User: I'm starting from two sequences. The target is a DNA-binding transcriptional LysR family regulator from Streptosporangiaceae, possibly just one domain of it: MVRWPTSTRLPVPEGLNTHVLVTESRGVALPADHPLAPRAEIPFSALRDEPFIALPTTAGPLRDYWLGRDARAGEPVVGVTANTPEEVFEAVTSGLGVVLVAEGNATLYNRPGMVYRPVTGLPPGEPAIAWRKGDRRPQVMAFVDALR
The binder is a 94-residue minibinder: MNKLSKEKVRRRAKRLEKLLEEIREEAKREGIDSDEIESEIEEILRFLREAFDENDISLFFEAMDKIVDLFYKLLGADLIFMSQRSFWNRLARQ

In silico complex, binder last:
């Protein structure tokens, strides 16, 4: 599983506790007339050679995650880079590529010209909370407890 | 998202709402509140309530980002919410 720390608030010598909140599957948004669109679910292996819509290279590990790098032996085919959700919608409906999206957003990608389909063969994401092992303040502990 | 994950989202959103209300009252009693802190808490509460009402994990994750920032500002707490969400997997509702 891939984890991307997004904070560098303060370096501390103590380790972090972590707690995975959920698992979150990746699905695919593709043109409504795509040959794979009639399938109820799509193995990632069937998508490997499709042109993909990518985040800019400045997105770092997020770019790789949404290209499905963790399930590829070779390089992805990048059809176009998108900088906004609207650019993604336009690129998919115009047939420039497919895009991996979070399962939780599936309904956003079932719209005119495109469909969302579940994907098999990808490890799920594991959104998590991390906190300092030495921080036992009641408010921090209550936050962690609320997330059990 | 499966049924278990949706149940967790609602349960956690409600628990966090209750916690945020308690934190707001504690901050007032301790004299460490401000207009900025109050506004941030109100925004978090809106996201949590909507996440509960809509059973929406994306809104819940938005609330999580904001709570982590609040805890840093209010307590100096080093919390990290590790999410793979990008801009197109966040609020595409605007």
């Amino acid at each position: 599983m891939v984890r991307w720390p997004t904070s560098t608030r303060l370096p501390v010598p103590e380790g972090l506790n972590t707690h995975v909140l959920v698992t979150e599957s990746r699905g695919v948004a593709l043109p409504a007339d795509h040959p794979l669109a009639p399938r109820a679910e799509i193995p990632f292996s069937a998508l490997r050679d499709e042109p993909f819509i990518a985040l800019p290279t400045t997105a770092g590990p997020l770019r790789d995650y949404w290209l499905g790098r963790d399930a590829r032996a070779g390089e992805p085919v990048v059809g176009v880079t998108a900088n906004t959700p609207e650019e993604v919608f336009e690129a998919v409906t115009s047939g420039l590529g497919v895009v991996l999206v979070a399962e939780g957003n599936a309904t956003l990608y079932n719209r005119p010209g495109m469909v969302y389909r579940p994907v098999t063969g990808l490890p799920p994401g594991e959104p998590a909370i991390a906190w300092r092992k030495g921080d036992r303040r009641p408010q921090v502990m209550a936050f962690v407890d609320a997330l059990r | 998202m499966n049924k278990l994950s949706k149940e967790k989202v609602r349960r956690r959103a409600k628990r966090l709402e209750k916690l945020l209300e308690e934190i707001r009252e504690e901050a007032k009693r301790e004299g460490i509140d401000s207009d900025e802190i109050e506004s941030e808490i109100e925004e978090i509460l809106r996201f949590l309530r909507e996440a509960f009402d809509e059973n929406d994990i994306s809104l819940f994750f938005e609330a999580m980002d904001k709570i982590v920032d609040l805890f840093y500002k209010l307590l100096g707490a080093d919390l990290i919410f590790m999410s793979q969400r990008s801009f197109w997997n966040r609020l595409a509702r605007q």
How does this design sit on the target?

Expert: Three regions share the work. Helices 1 and 3 lay greasy side chains, among them L16, L19, M64, I67 and F71, against the target's last helix, around F143. The short strand at I80 and M82 pairs backbone to backbone with target A130 and A128. Beyond it, R85 forms a salt bridge with target E24, and W88 fills a hydrophobic pocket lined by A54, L55, A82, P85, V88 and V99. Everything here, structures and outcomes alike, is computed: a change in binding is a prediction, not a measurement.

User: Step one pairs F71→H with S83→T. What do those residues do beforehand?

Expert: F71, on helix 3, lies against target Q139, V140 and F143. S83, in the loop after the strand, only grazes L62. Predicted binding is essentially unchanged, so the parent sequence stays as it is. H71 keeps F143 but loses the other two, while T83 makes a glancing contact with P127. Histidine is still aromatic, which may be why the contact with F143 survives.

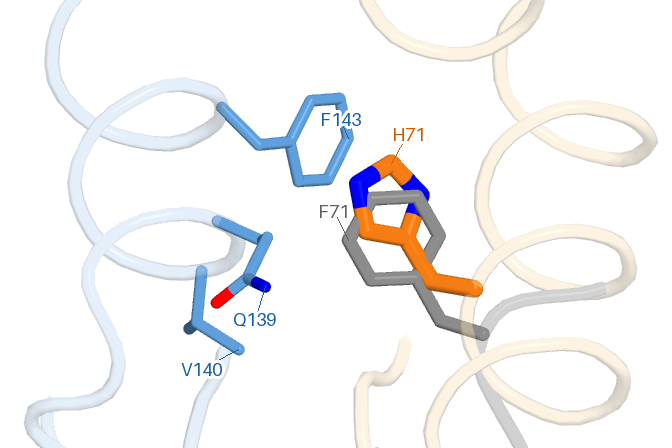
F71→H, with the old side chain in gray, the new one in orange and target residues Q139, V140 and F143 in blue. Dashes in these pictures mark polar contacts in a single prediction; the text counts only contacts that most of the models share.

User: Step two is R12→Y/S83→H. What does R12 touch?

Expert: R12, on helix 1, rests on target L21 and L147, and its side chain hydrogen-bonds to their backbones. S83 still has little contact. Here predicted binding is stronger, and both substitutions enter the parent sequence. Y12 keeps all of R12's contacts, and H83 now lies against P127. A ring probably suits the greasy surface of L21 and L147 at least as well as a charged chain, but the pair was tested together, so neither can claim the gain.

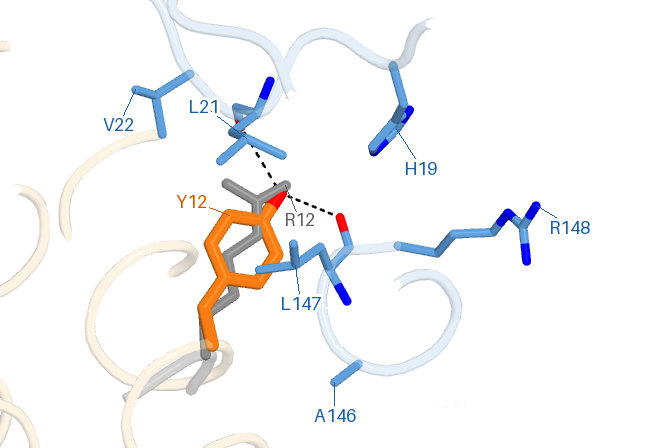
R12→Y beside target residues H19, L21, V22, A146, L147 and R148.

User: Next, M1→R/Y72→I. Are either of these at the interface?

Expert: M1, at the loose N-terminus, offers only a backbone hydrogen bond to target E103, and Y72 on helix 3 has no lasting contact. The step is predicted to be neutral, and the parent sequence stands. R1 loses the link to E103 and I72 gains nothing, which suggests that neither position contributes much.

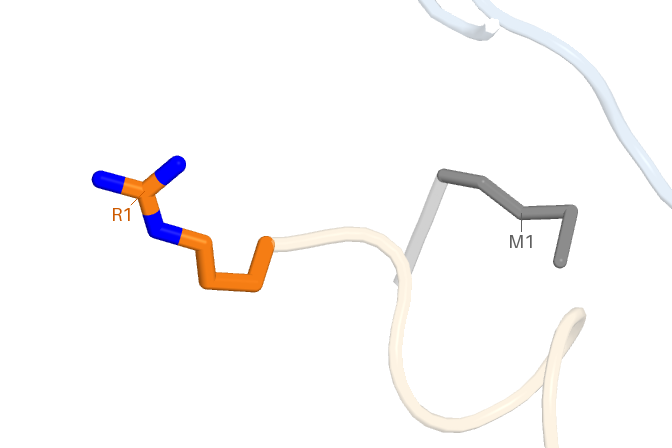
M1→R, with the old binder laid onto the new pose; no target residue is close enough to be drawn.

User: Step four is V9→T/L75→S. What is at stake there?

Expert: V9 on helix 1 just brushes target V22. L75, near the end of helix 3, lies against Q139, and its backbone hydrogen-bonds to R137. Predicted affinity holds level, so nothing is carried forward. S75 keeps the backbone bond but gives up Q139, and T9 touches V22 as lightly as before. The leucine's contact with a polar glutamine was perhaps worth little.

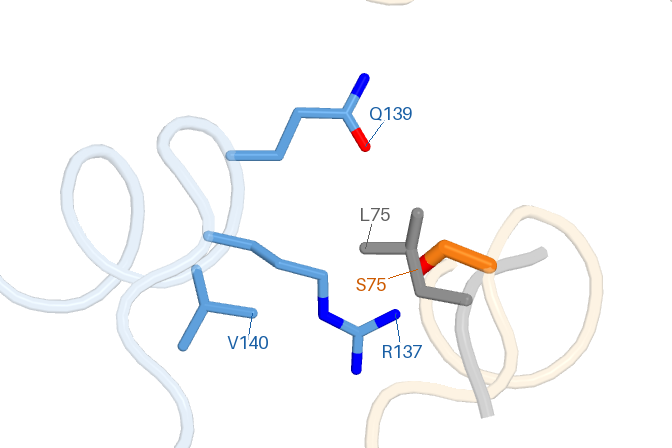
L75→S beside target residues R137, Q139 and V140.

User: And L16→M/L91→M?

Expert: L16 sits on helix 1 against target F143, A146 and L147, while L91 on helix 4 skims P85. No real change in binding is predicted, and the parent sequence is kept. M16 holds F143 and L147 but drops A146, and M91 settles more firmly on P85. Both swaps exchange one greasy side chain for another of similar size, which may be why little shifts.

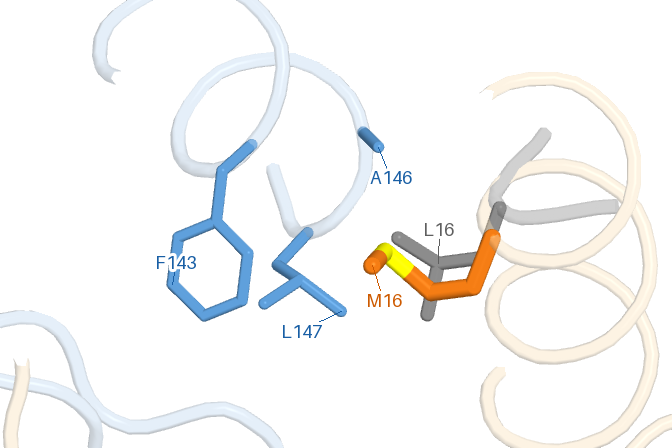
L16→M beside target residues F143, A146 and L147.

User: Step six is Y72→F/M82→N. Doesn't M82 sit in the strand?

Expert: Yes. Its side chain lies over target T18, A128 and A130, and its backbone pairs with A128. Y72 still touches nothing. The prediction is a tie, so the parent sequence is unchanged. N82 keeps the strand pairing, turns to W4 and T6, and hydrogen-bonds to the backbone of P5. The polar contacts it gains may offset the greasy ones it loses.

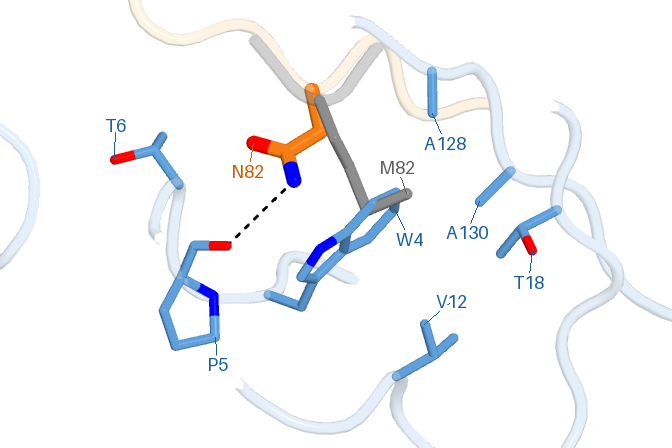
M82→N beside target residues W4, P5, T6, V12, T18, A128 and A130.

User: The same position returns with G76→Q/M82→I. What about G76?

Expert: G76, in the loop after helix 3, only grazes target R137. This step also leaves predicted binding where it was, and the parent sequence remains. I82 keeps A128 and the strand pairing but loses T18 and A130, and Q76 adds nothing. Since N82 and I82 both retain the backbone pairing, that may matter more here than the side chain.

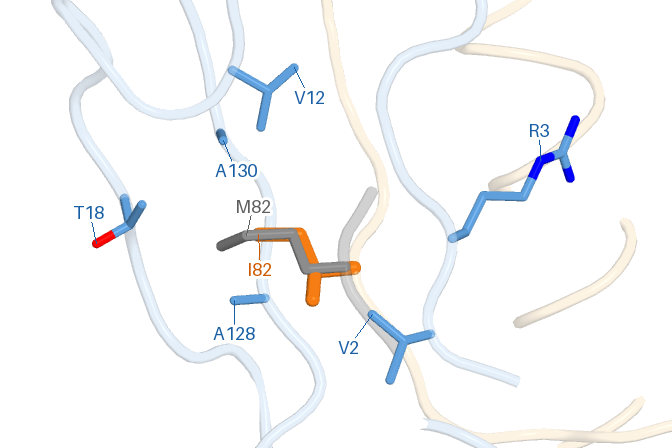
M82→I beside target residues V2, R3, V12, T18, A128 and A130.

User: Step eight combines K8→R with L79→I.

Expert: K8 on helix 1 lies along target V22. L79, in the loop leading into the strand, touches W131 and F143. Predicted affinity is about equal, and the substitutions are not kept. R8 does just what K8 did, as a like-charged replacement might. I79 stays on F143 but leaves W131, a loss the prediction seems to tolerate.

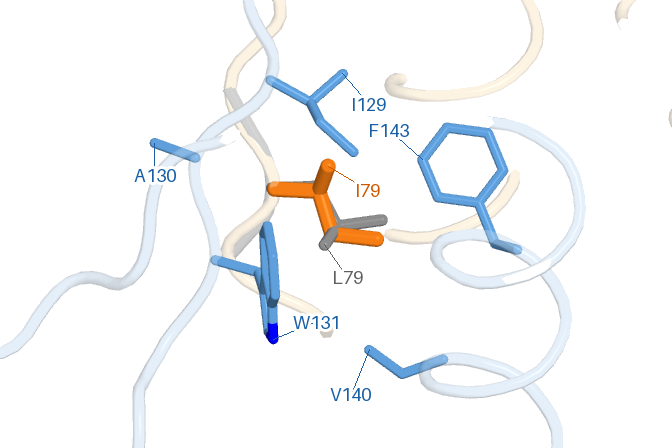
L79→I beside target residues I129, A130, W131, V140 and F143.

User: Now two tyrosines, F61→Y/I80→Y. What do the old residues hold?

Expert: F61 on helix 3 rests on target V22 and P127. I80 in the strand touches W4 and pairs with the backbone of A130. Binding is predicted to be no different, so the parent sequence stays. Y61 keeps P127 and gains a hydrogen bond to E24; Y80 keeps the pairing and leans on L16 and A130. Elsewhere, R85 loses a hydrogen bond to N105, so gains and losses may cancel.

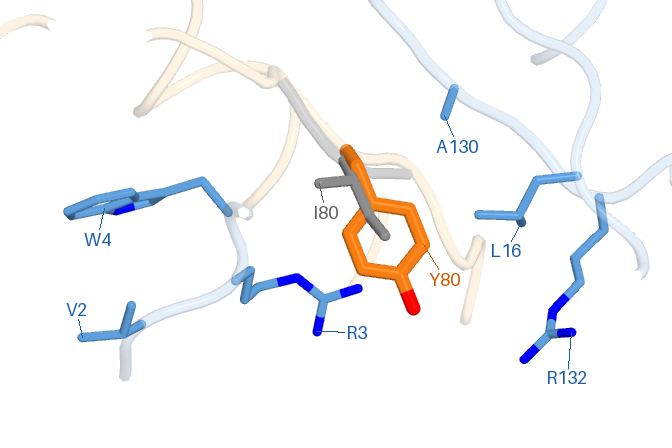
I80→Y beside target residues V2, R3, W4, L16, A130 and R132.

User: Step ten is L75→Q/Q84→D. What does Q84 do first?

Expert: Q84, in the loop after the strand, lies against target S7 and Y65, hydrogen-bonds to the backbone of S7, and uses its own backbone to bond W66. L75 is as before, against Q139. This step is expected to enhance affinity, and both changes join the parent sequence. D84 hydrogen-bonds to S7 and T8 and keeps the W66 link, while Q75 adds a side-chain hydrogen bond to Q139. Polar groups meeting polar groups is a plausible reason, though the two effects can't be separated.

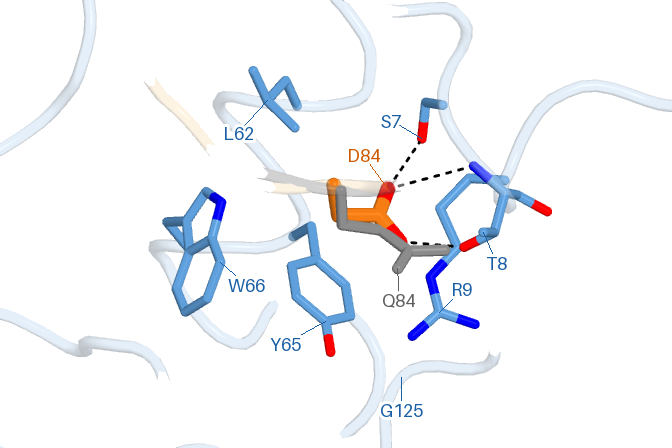
Q84→D beside target residues S7, T8, R9, L62, Y65, W66 and G125.

User: Then K3→A/R85→W. What is R85's role?

Expert: R85, in the loop before helix 4, forms the salt bridge with target E24 and lies against A102. K3 on helix 1 has no steady contact. Predicted binding is far weaker, and the parent sequence is retained. W85 loses the salt bridge and only grazes N105. An uncharged ring can't replace arginine's positive charge opposite E24, which is the likeliest explanation, although K3 changed as well.

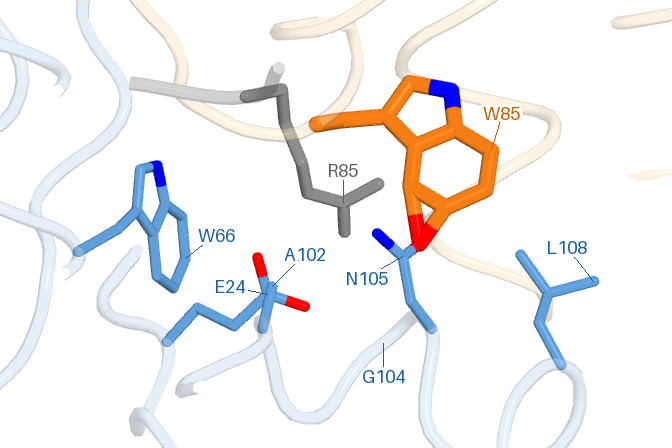
R85→W beside target residues E24, W66, A102, G104, N105 and L108.

User: Step twelve brings back L79→I, this time with E7→A.

Expert: L79 still touches target W131 and F143, and E7 on helix 1 touches nothing. The prediction barely moves, so neither is adopted. As before, I79 keeps F143 and loses W131. With two different partners the answer is the same, so the contact with W131 looks dispensable.

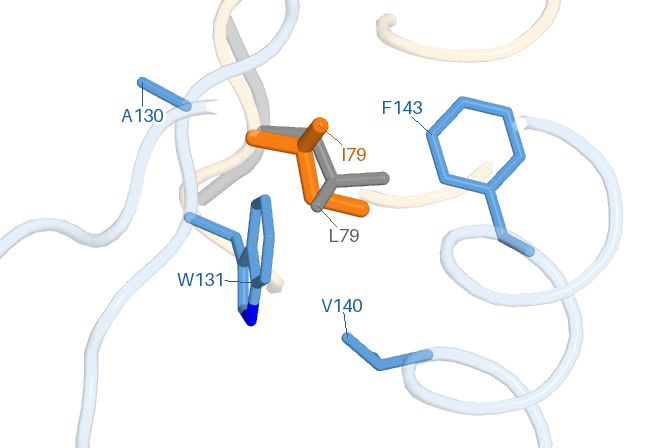
L79→I beside target residues A130, W131, V140 and F143.

User: And K3→A/F61→Y?

Expert: K3 has no steady contact, and F61 now rests on target P127 alone. Predicted affinity comes out level again, and the parent sequence holds. Y61 keeps P127 and again finds a hydrogen bond to E24, without a visible benefit. The result also reflects on step eleven: K3→A looks harmless here, which points to R85→W as the damaging half of that pair.

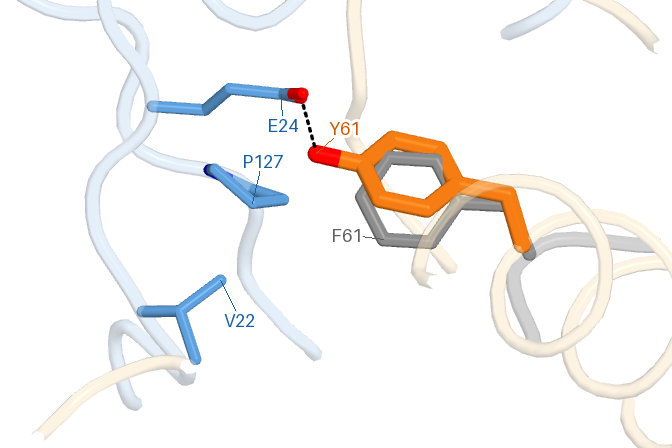
F61→Y beside target residues V22, E24 and P127.

User: Step fourteen is F61→Y/R85→W, so both positions are familiar.

Expert: The old contacts are F61 on target P127, and R85 on A102 with its salt bridge to E24. Affinity is expected to fall sharply, and the parent sequence stays. The whole binder shifts on the target. W85 now lies against L55, V88 and V99, while Y61 reaches E24, G104 and P127. Even with new greasy contacts, the tryptophan fares badly, consistent with the lost charge pairing being the problem.

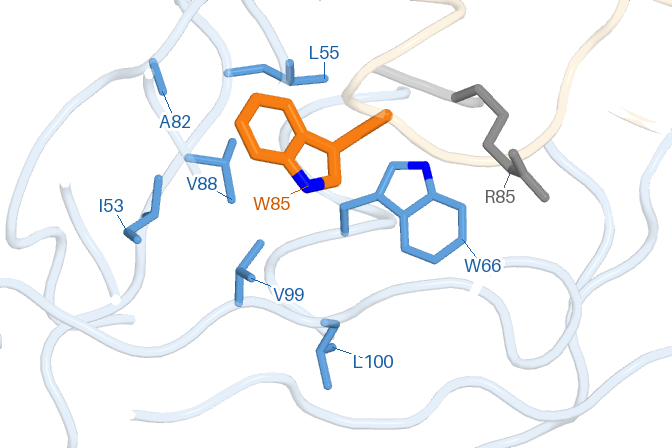
R85→W beside target residues I53, L55, W66, A82, V88, V99 and L100.

User: Next, Y12→K/L91→P. Does Y12 still hold the same spot?

Expert: It does, resting on target L21 and L147 and hydrogen-bonding to both backbones. L91 has no steady contact. The two sequences are predicted to bind about equally, so Y12 and L91 remain. K12 keeps both greasy contacts but only the hydrogen bond to L147, and P91 touches L108. Lysine's long chain can apparently lie along this surface too, so tyrosine may not be essential.

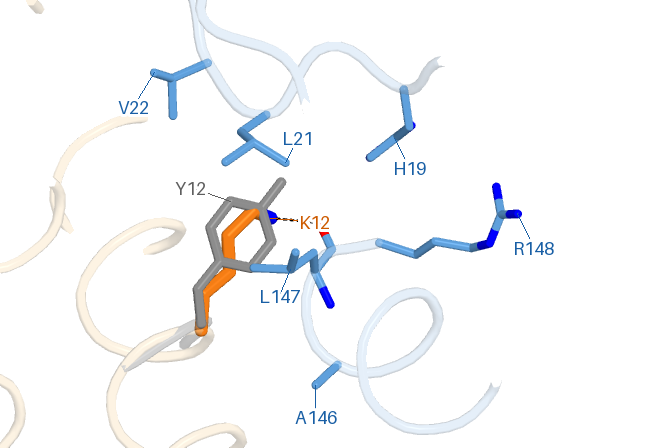
Y12→K beside target residues H19, L21, V22, A146, L147 and R148.

User: Step sixteen is Q75→G/A77→L.

Expert: Q75 hydrogen-bonds to target Q139 through its side chain and to R137 through its backbone. A77, in the following loop, lightly touches D135, R137 and V140. Predicted binding is weaker, and the parent sequence is kept. G75 loses both hydrogen bonds, while L77 gains contact with R137, Q139 and V140. Glycine has no side chain to reach Q139, which probably contributes, but the leucine's share is unknown.

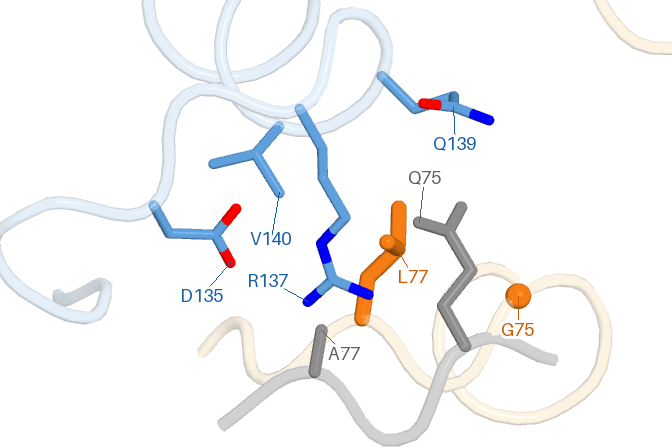
Q75→G and A77→L beside target residues D135, R137, Q139 and V140.

User: What about V68→A/F71→Y?

Expert: V68 on helix 3 grazes target I129 and F143, and F71 covers Q139, V140 and F143. This pair is expected to reduce affinity, so it is not carried forward. Y71 keeps all three contacts and adds a hydrogen bond to the backbone of Q139, while A68 touches nothing. The contacts don't clearly explain the drop; the smaller side chain at 68 is one possible cause.

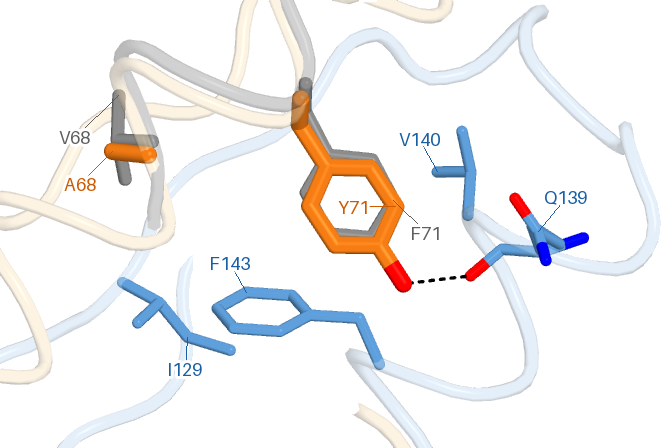
V68→A and F71→Y beside target residues I129, Q139, V140 and F143.

User: And F71→V/R93→E?

Expert: F71 has the same three contacts, and R93, near the C-terminus, has none that last. Predicted binding weakens, and the parent sequence stands. V71 keeps only target F143, Q75 loses its hydrogen bond to Q139, and E93 just brushes L108. Valine is smaller and not aromatic, so it probably covers less of this patch, though the charge reversal at 93 can't be excluded.

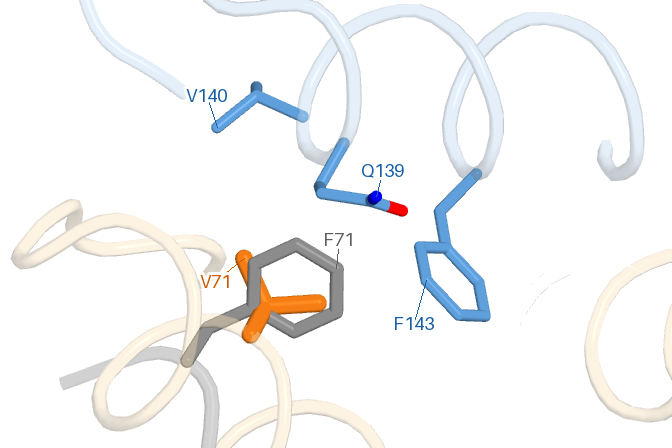
F71→V beside target residues Q139, V140 and F143.

User: So which sequence is the overall best?

Expert: The parent sequence from step ten, which carries R12→Y/L75→Q/S83→H/Q84→D and is predicted to bind more strongly than the starting design: MNKLSKEKVRRYAKRLEKLLEEIREEAKREGIDSDEIESEIEEILRFLREAFDENDISLFFEAMDKIVDLFYKLQGADLIFMHDRSFWNRLARQ

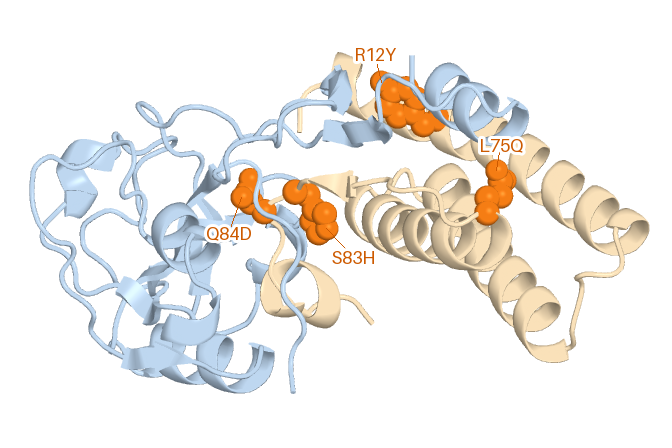
The whole final complex, target in pale blue and binder in pale orange, with the side chains that differ from the start as orange spheres.

User: What does this target seem to want from a binder?

Expert: The predictions favor a positive charge at position 85, opposite target E24. Tryptophan there is much worse with either partner, so avoid trading that arginine for a greasy ring. Facing F143, they favor well-filled hydrophobic positions: L16 tolerates methionine, and F71 looks better left large and aromatic. Histidine passes there, valine does not, and tyrosine's poor showing is clouded by V68→A.

Around the edges, polar side chains seem to suit polar partners: aspartate at 84 by S7 and T8, and glutamine at 75 by Q139. They improved together, so their shares are unknown; serine at 75 was neutral in place of leucine, and glycine appeared in a weaker pair. At 12, a side chain that can lie along L21 and L147 is enough, whether tyrosine or lysine, and histidine at 83 shares credit for the earlier gain.

The strand should keep its backbone pairing with A128 and A130, while the side chains at 80 and 82 look flexible. W88 in its pocket and D78 by R132 look important from their contacts, but neither was varied, so that remains a guess.